# Exploring a minibinder's interface with FliS

The target is the flagellar export chaperone FliS from Sphingomonadaceae: MTFPCRNHRTTRRRNFVKASQATKTGPHGRVAGLLEELSETLGLIIESARRGEDLHIFQYKASARDILVGLDRELNFELAGDLSQTLRVMYNEAAKRIQLDGNEAYVERIESAREMILEIEKAWTEIVSFN

The starting design is a 66-residue minibinder: MKLEELKKELSRVKAKIVLLKAFIKIVEEDGEGDLEEALEDIEEILKEAEEEKKKVEREIKEAEEQ

Computed backbone of the complex, before any changes:
């Protein structure tokens, strides 16, 4: 069980609003949802780091890792096409800034990673609306 | 090419352009190393995608005129 589930209800409500338009399912929607969960999880890491809550930082980093694995699995050639490798570079850079393999939580670096993810999320949300 | 197929292709090209613009913004604001090195390639791919979008839009208009 991952800790991003705490904010899961808010994500579901936004998805219900969008579903009224096209009743669509698909990989674009899944990617947008994972990006939203990742940006929320990064916000929790930042909040926990500012409060010195080391156990929460560890747990939220594990969740962020799981989400990034999911995003990487959605990078098949047909979904992202010739941009799959660029997206992988972006996700790998975000992972580096978050320090997923370490115990440190450098708030400014994690904020930078969150801004990257939010920009990508904004792009995928716009793409979902093309249908 | 059928109109429906052209509209699907337009959507795919538009999605590509949205992603490329997001990548450029990310790299320009905080690019390092491998990200910074990719900027010229991303910009060239964007230029090509914009040209492809114009081509597909023209083909759609021609198909609609019958």
């Amino acid at each position: 069980m991952t800790f991003p589930c705490r904010n899961h209800r808010t994500t579901r409500r936004r998805n219900f609003v969008k579903a009224s338009q096209a009743t669509k399912t698909g990989p674009h929607g899944r990617v947008a949802g994972l990006l939203e969960e990742l940006s929320e999880t990064l916000g929790l890491i930042i909040e926990s780091a500012r409060r010195g809550e080391d156990l929460h930082i560890f747990q939220y980093k594990a969740s962020a890792r799981d989400i990034l694995v999911g995003l990487d699995r959605e990078l098949n050639f047909e979904l992202a096409g010739d941009l799959s490798q660029t997206l992988r570079v972006m996700y790998n850079e975000a992972a580096k800034r978050i320090q997923l393999d370490g115990n440190e939580a450098y708030v400014e670096r994690i904020e930078s990673a969150r801004e990257m993810i939010l920009e990508i999320e904004k792009a995928w949300t716009e793409i979902v609306s093309f249908n | 090419m059928k109109l429906e197929e052209l509209k699907k292709e337009l959507s795919r090209v538009k999605a590509k352009i949205v992603l490329l613009k997001a990548f450029i913004k990310i790299v320009e604001e905080d690019g390092e190393g491998d990200l910074e090195e990719a900027l010229e390639d991303i910009e060239e791919i964007l230029k090509e995608a914009e040209e492809e979008k114009k081509k597909v839009e023209r083909e759609i208009k021609e198909a609609e005129e019958q």

The largely helical site on FliS combines nonpolar residues, including Leu83, Met90, Ile127 and Phe130, with charged ones such as Asp82, Arg97 and Glu119. The binder lays its first helix across it, with some contact from the second.

All structures and outcomes here are computed, and no affinity has been measured. Every mutation is in the binder, and each mutant is compared with the template, the best design so far.

## 1. What does Asp30 to Asn do?

Prediction: The mutation is predicted to be neutral and is not kept. In the first helix, Asn30 retains a backbone hydrogen bond to target Arg97 but gives up the salt bridge to it and a hydrogen bond to Ser112. New packing against target Met116 may compensate.

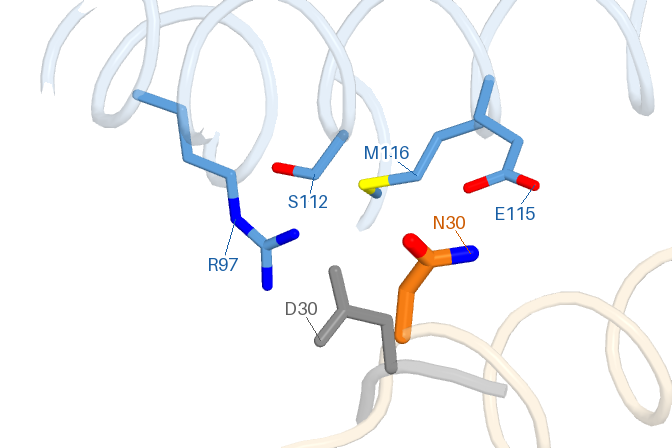
Asp30 to Asn, with the old side chain gray, the new one orange, and target Arg97, Ser112, Glu115 and Met116 blue. Throughout, dashed lines are the polar contacts of just the one model drawn; the text follows the consensus of the predictions, so the two can differ.

## 2. How do Lys14 to Glu, Ala22 to Met, Glu32 to Ile and Ile42 to Leu fare together?

Prediction: The set is predicted to be strongly deleterious. In the template, Lys14 rests on target Phe130 and the loop residue Glu32 pairs with target Arg109. The mutant has no reliable binding pose, so the cause cannot be traced.

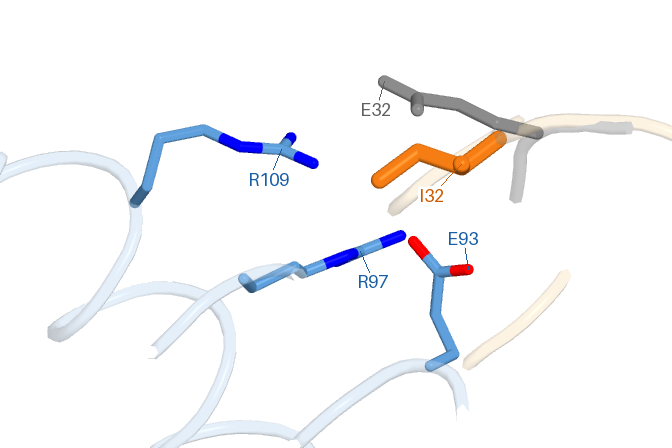
Glu32 to Ile, laid onto the earlier pose, with target Glu93, Arg97 and Arg109.

## 3. What follows from Ala22 to Glu?

Prediction: A strongly deleterious effect is predicted. Ala22, in the first helix, only grazes target Glu119 and Ala123. With glutamate the binder adopts a different pose, perhaps because a larger, negative side chain is unwelcome beside target Glu119.

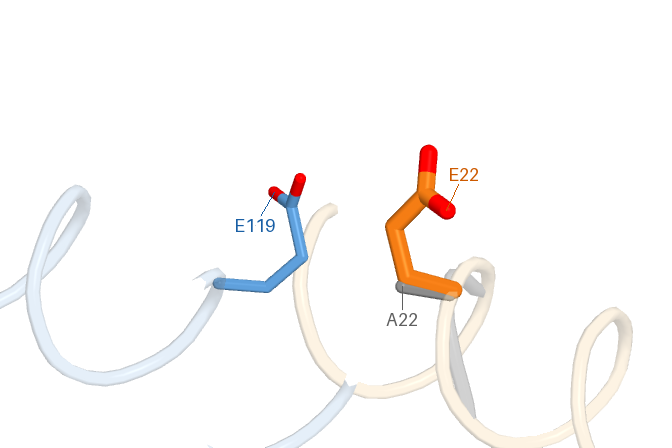
Ala22 to Glu near target Glu119, with the old binder laid onto the new pose.

## 4. What is the effect of Ile26 to Val?

Prediction: This is predicted to be strongly deleterious. Ile26, in the first helix, packs against target Met90, Met116, Glu119 and Ile120. Valine, one carbon smaller, no longer reaches Ile120. Poorer filling may contribute in this template, though that alone hardly explains so large a drop.

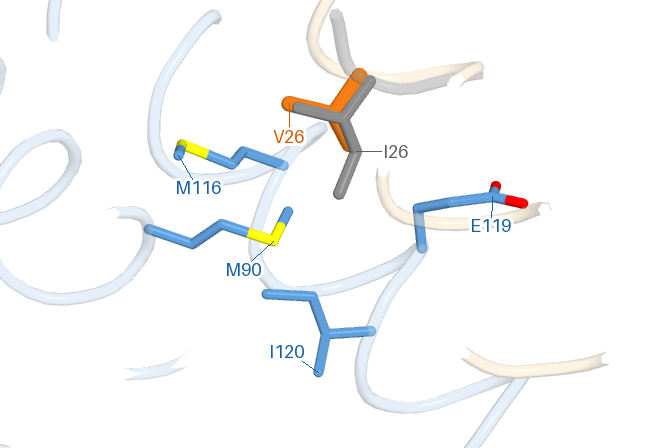
Ile26 to Val among target Met90, Met116, Glu119 and Ile120.

## 5. How does Leu19 to Arg fare?

Prediction: Arginine is predicted to be strongly deleterious, and no dependable pose emerges. Leu19, midway along the first helix, sits against target Leu83, Trp124 and Ile127. These nonpolar neighbours probably offer little to offset burying a charge.

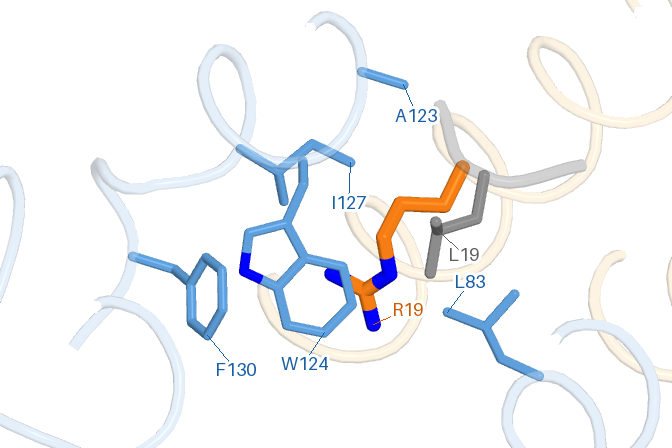
Leu19 to Arg with target Leu83, Ala123, Trp124, Ile127 and Phe130.

## 6. What does Asp30 to His do?

Prediction: The mutation is predicted to be beneficial, and the mutant becomes the template. His30 loses the salt bridge to target Arg97 but keeps the backbone hydrogen bond. It hydrogen bonds to target Ser112 and Glu115 and packs against both and Met116. The ring seems to supply polar bonds and packing together, a combination neither aspartate nor asparagine matches.

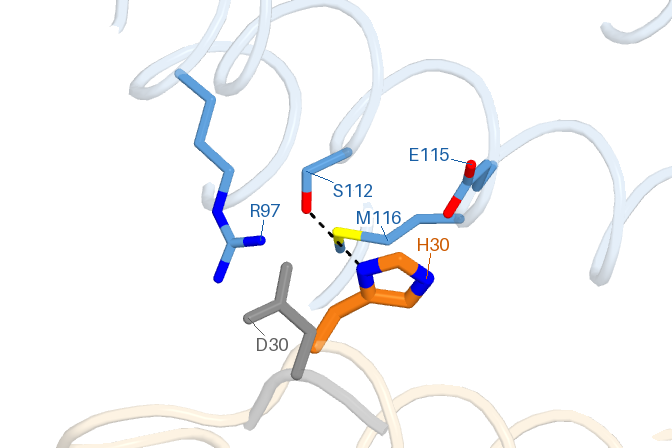
Asp30 to His with target Arg97, Ser112, Glu115 and Met116.

## 7. What happens with Leu20 to Pro?

Prediction: The change is predicted to be neutral and is not adopted. Proline usually strains a helix, yet here it touches target Leu83 as leucine does. Binder Ile45 gains contact with Leu83, perhaps offsetting contacts lost by binder Ala15 and Lys16.

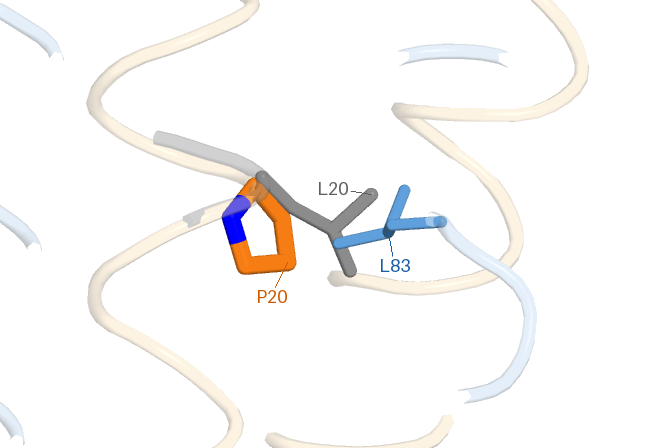
Leu20 to Pro beside target Leu83.

## 8. How do Ala15 to Tyr, Leu19 to Ile, Ala22 to Val and Val27 to Ala combine?

Prediction: Together they are predicted to be deleterious. In the first helix, Tyr15 newly reaches target His28, Ile19 reaches Leu87, and Val22 packs on Met90, Glu119 and Ala123. However, binder Ala27 loses a faint contact with Met90, and binder Phe23 leaves Leu83 and Leu87. The added bulk may unseat existing packing, but no single mutation can be blamed.

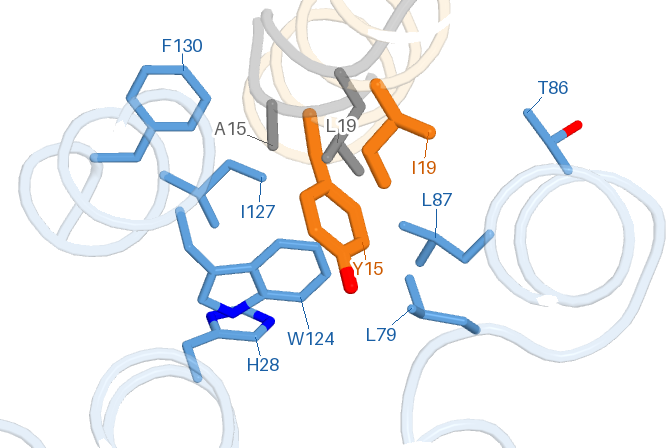
Leu19 to Ile and Ala15 to Tyr, with target residues including His28, Leu87, Trp124 and Ile127.

## 9. What about Lys14 to Leu, Ala15 to Ile, Ala22 to Val and Leu35 to Ile?

Prediction: This combination is predicted to be strongly deleterious. Positions 14 and 15 keep their partners, and Val22 packs on target Glu119 and Ala123. In the second helix, Ile35 loses leucine's contact with target Met90, while binder Glu32 loses a salt bridge to Arg97. Either loss could contribute.

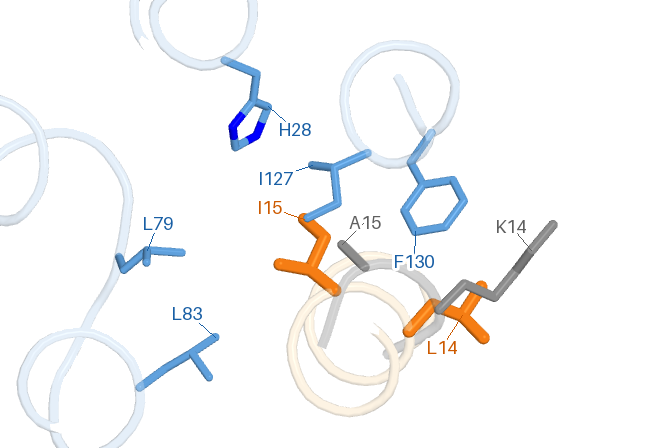
Ala15 to Ile and Lys14 to Leu, with target residues including Ile127 and Phe130.

## 10. What does Phe23 to Arg do?

Prediction: It is predicted to be strongly deleterious. Phe23, in the first helix, covers target Leu83, Thr86, Leu87 and Met90, whereas arginine retains only Met90. The pose shifts, drawing binder Val18 off target Ile127 and Phe130. A flexible, charged chain seems a poor substitute for the ring on this mostly nonpolar patch.

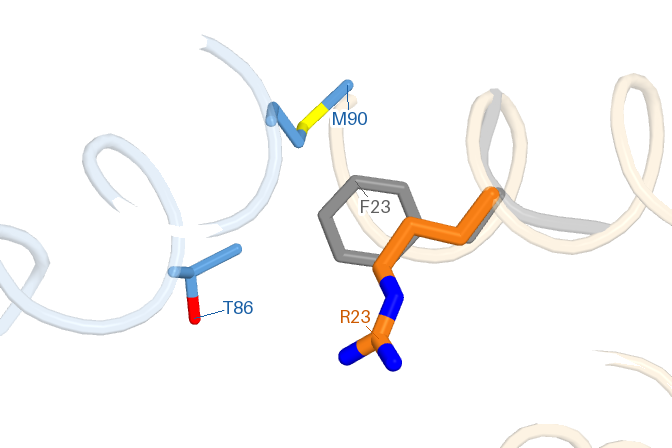
Phe23 to Arg with target Thr86 and Met90, the old binder laid onto the new pose.

## 11. How does Phe23 to Trp fare?

Prediction: Tryptophan is predicted to be deleterious. It keeps target Thr86 and Met90 and gains Val89, but misses Leu83 and Leu87. Binder Leu20 and Ile26 also lose packing, suggesting that the larger ring fits less well.

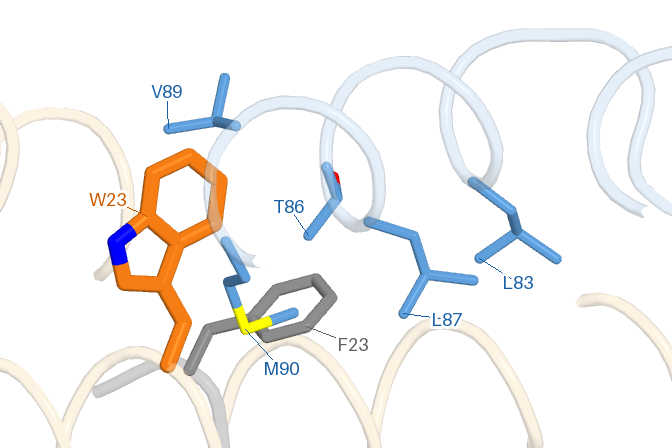
Phe23 to Trp with target Leu83, Thr86, Leu87, Val89 and Met90.

## 12. What follows from Lys16 to Asn, Val18 to Ile, Leu19 to Arg and Glu32 to Val?

Prediction: The predicted effect is strongly deleterious. Asn16 and Val32 forfeit salt bridges to target Asp82 and Arg97, respectively, and Ile18 leaves target Ala123, Ile127 and Phe130. Arg19 hydrogen bonds to target His28 and the Trp124 backbone but loses Ile127. Since this arginine also fares badly alone, it is a likely contributor.

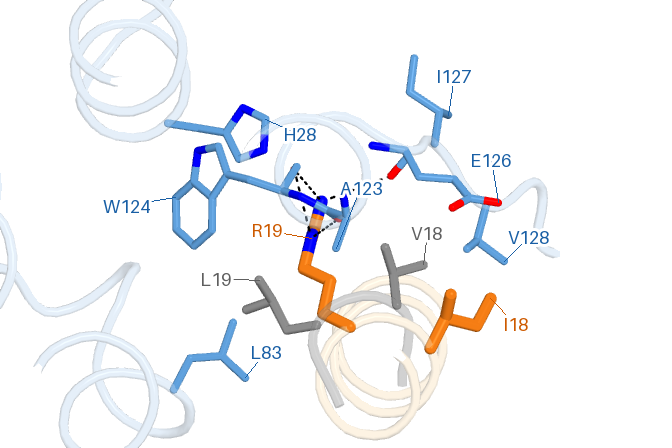
Leu19 to Arg and Val18 to Ile, with target residues including His28, Trp124, Glu126 and Ile127.

## 13. What is the effect of Ile42 to Ala?

Prediction: The mutation is predicted to be neutral, and the template stays. Shortening this second-helix residue removes its packing on target Thr86, which appears dispensable. Binder Phe23 also loses some packing, while binder Asp34 gains a possibly compensating salt bridge to target Lys96.

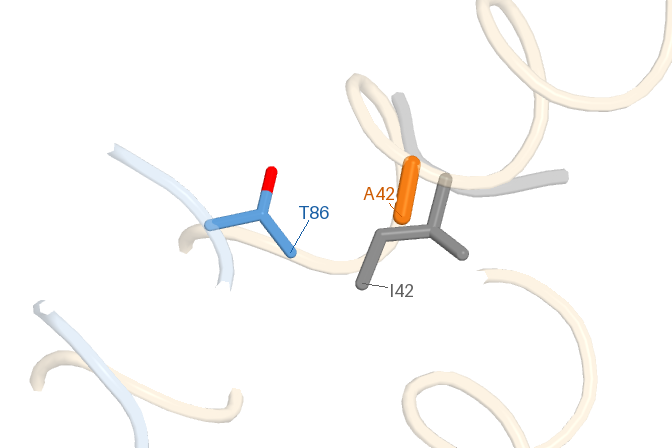
Ile42 to Ala near target Thr86.

## 14. How do Lys2 to Thr, Ser11 to Arg, Ala15 to Ser and Ile42 to Leu fare together?

Prediction: The set is predicted to be beneficial, and all four mutations enter the template. Ser15 keeps alanine's packing on target Ile127 and Phe130 and adds a hydrogen bond to Asn131. Thr2 makes no lasting contact, Arg11 brushes target Phe130 and Asn131, and Leu42 only skims Thr86. Binder Glu32 loses its salt bridge to Arg97. The new hydrogen bond could explain the gain, but no mutant isolates it.

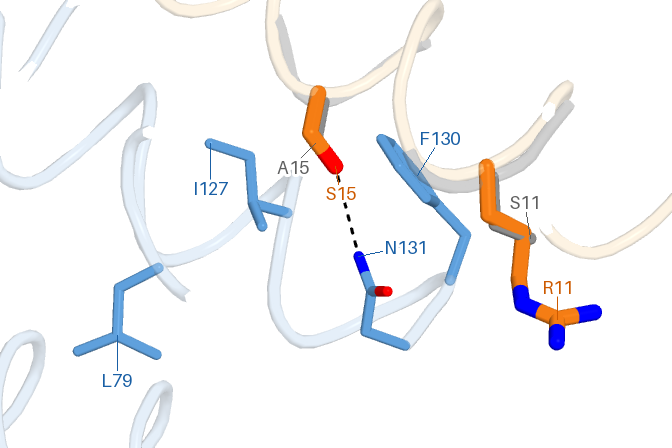
Ala15 to Ser and Ser11 to Arg with target Leu79, Ile127, Phe130 and Asn131.

## 15. What do Lys14 to Arg, Lys16 to Leu, Val18 to Ala and Ile26 to Phe do?

Prediction: They are predicted to be strongly deleterious as a group, leaving no trustworthy pose. Leucine cannot keep Lys16's salt bridge to target Asp82, alanine offers less surface than Val18, and phenylalanine may crowd the space beside target Met90 and Met116. These causes cannot be separated.

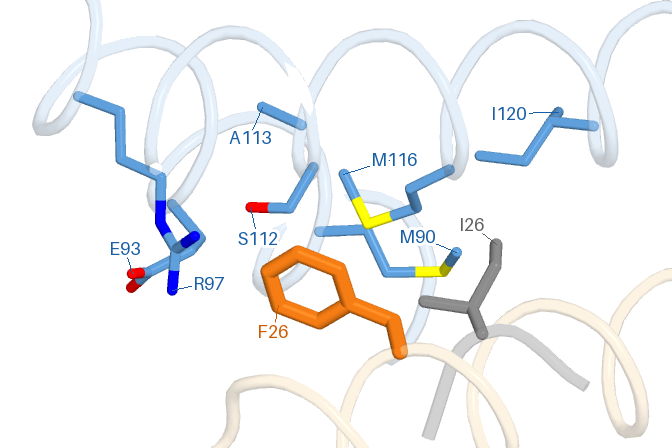
Ile26 to Phe, with target residues including Met90, Met116 and Ile120.

## 16. What happens with Lys14 to Ala, Ser15 to Asp, His30 to Arg and Leu35 to Gln?

Prediction: This mutant is predicted to be strongly deleterious. Ala14 leaves target Phe130, Gln35 leaves Met90, and Arg30 loses histidine's hydrogen bonds and close packing. Asp15 trades target Phe130 and Asn131 for hydrogen bonds with Val128 and Ser129, apparently too little to offset losses at both ends of the interface.

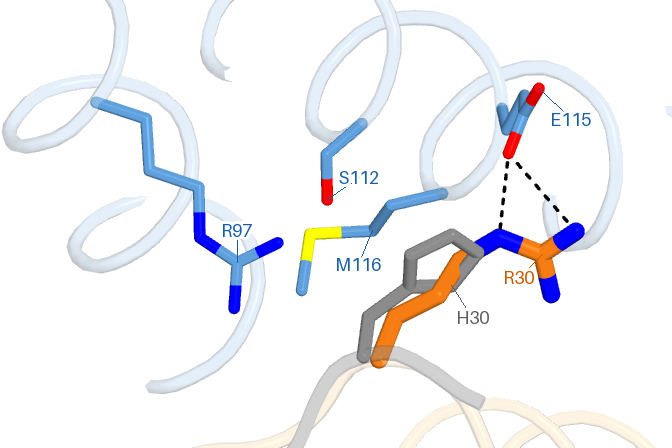
His30 to Arg with target Arg97, Ser112, Glu115 and Met116.

## 17. How do Val13 to Thr, Lys16 to Arg, Ile26 to Val and Glu51 to Lys combine?

Prediction: The combination is predicted to be neutral and is not kept. Positions 13 and 51 make no steady target contact, and Arg16 preserves the salt bridge to target Asp82 without packing on Leu83. Val26 again misses target Ile120, yet without the large penalty seen in mutant 4. The changed template or accompanying mutations may compensate, but the contacts do not show how.

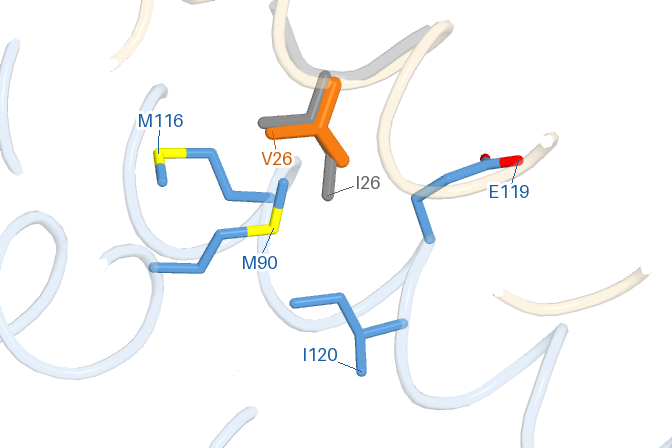
Ile26 to Val with target Met90, Met116, Glu119 and Ile120.

## The resulting design

The best design is mutant 14: MTLEELKKELRRVKSKIVLLKAFIKIVEEHGEGDLEEALEDLEEILKEAEEEKKKVEREIKEAEEQ

It carries Asp30 to His, Lys2 to Thr, Ser11 to Arg, Ala15 to Ser and Ile42 to Leu. It is predicted to be a large improvement on the start, with a confidently modelled interface.

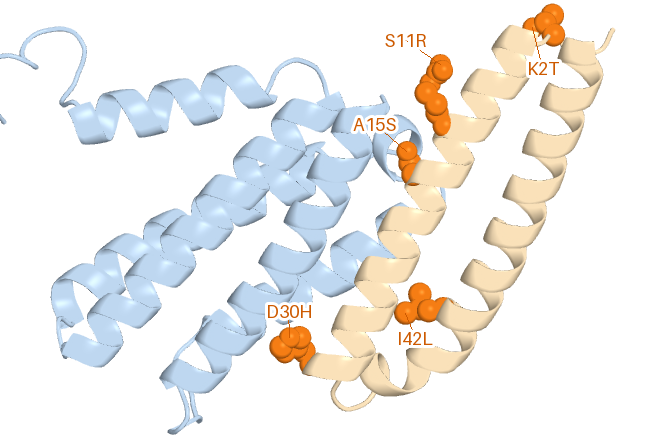
The final complex, with the target pale blue, the binder pale orange, and side chains that differ from the start as orange spheres.

## What FliS wants from a binder

The predictions favor a nonpolar stripe along the binder's first helix: Val18 against target Ile127 and Phe130, Leu19 against Leu83 and Trp124, Phe23 over Leu87 and Met90, and Ile26 reaching Ile120. Valine at 26 is tolerated in one context only. Binder Leu35 adds packing on target Met90, while positions 20 and 42 appear more forgiving.

Around this stripe, the predictions favor histidine at 30, bonding to target Ser112 and Glu115. Less certainly, they favor a small residue at 15, such as serine reaching target Asn131. The best design also keeps Lys14 on target Phe130, and Lys16 and Lys25 paired with target Asp82 and Glu119, though none is tested alone.

The predictions argue against arginine at binder positions 19 or 23, tryptophan at 23 and glutamate at 22. Every mutant that enlarges Ala22 fares worse, mostly alongside other mutations, so alanine is the safer choice there.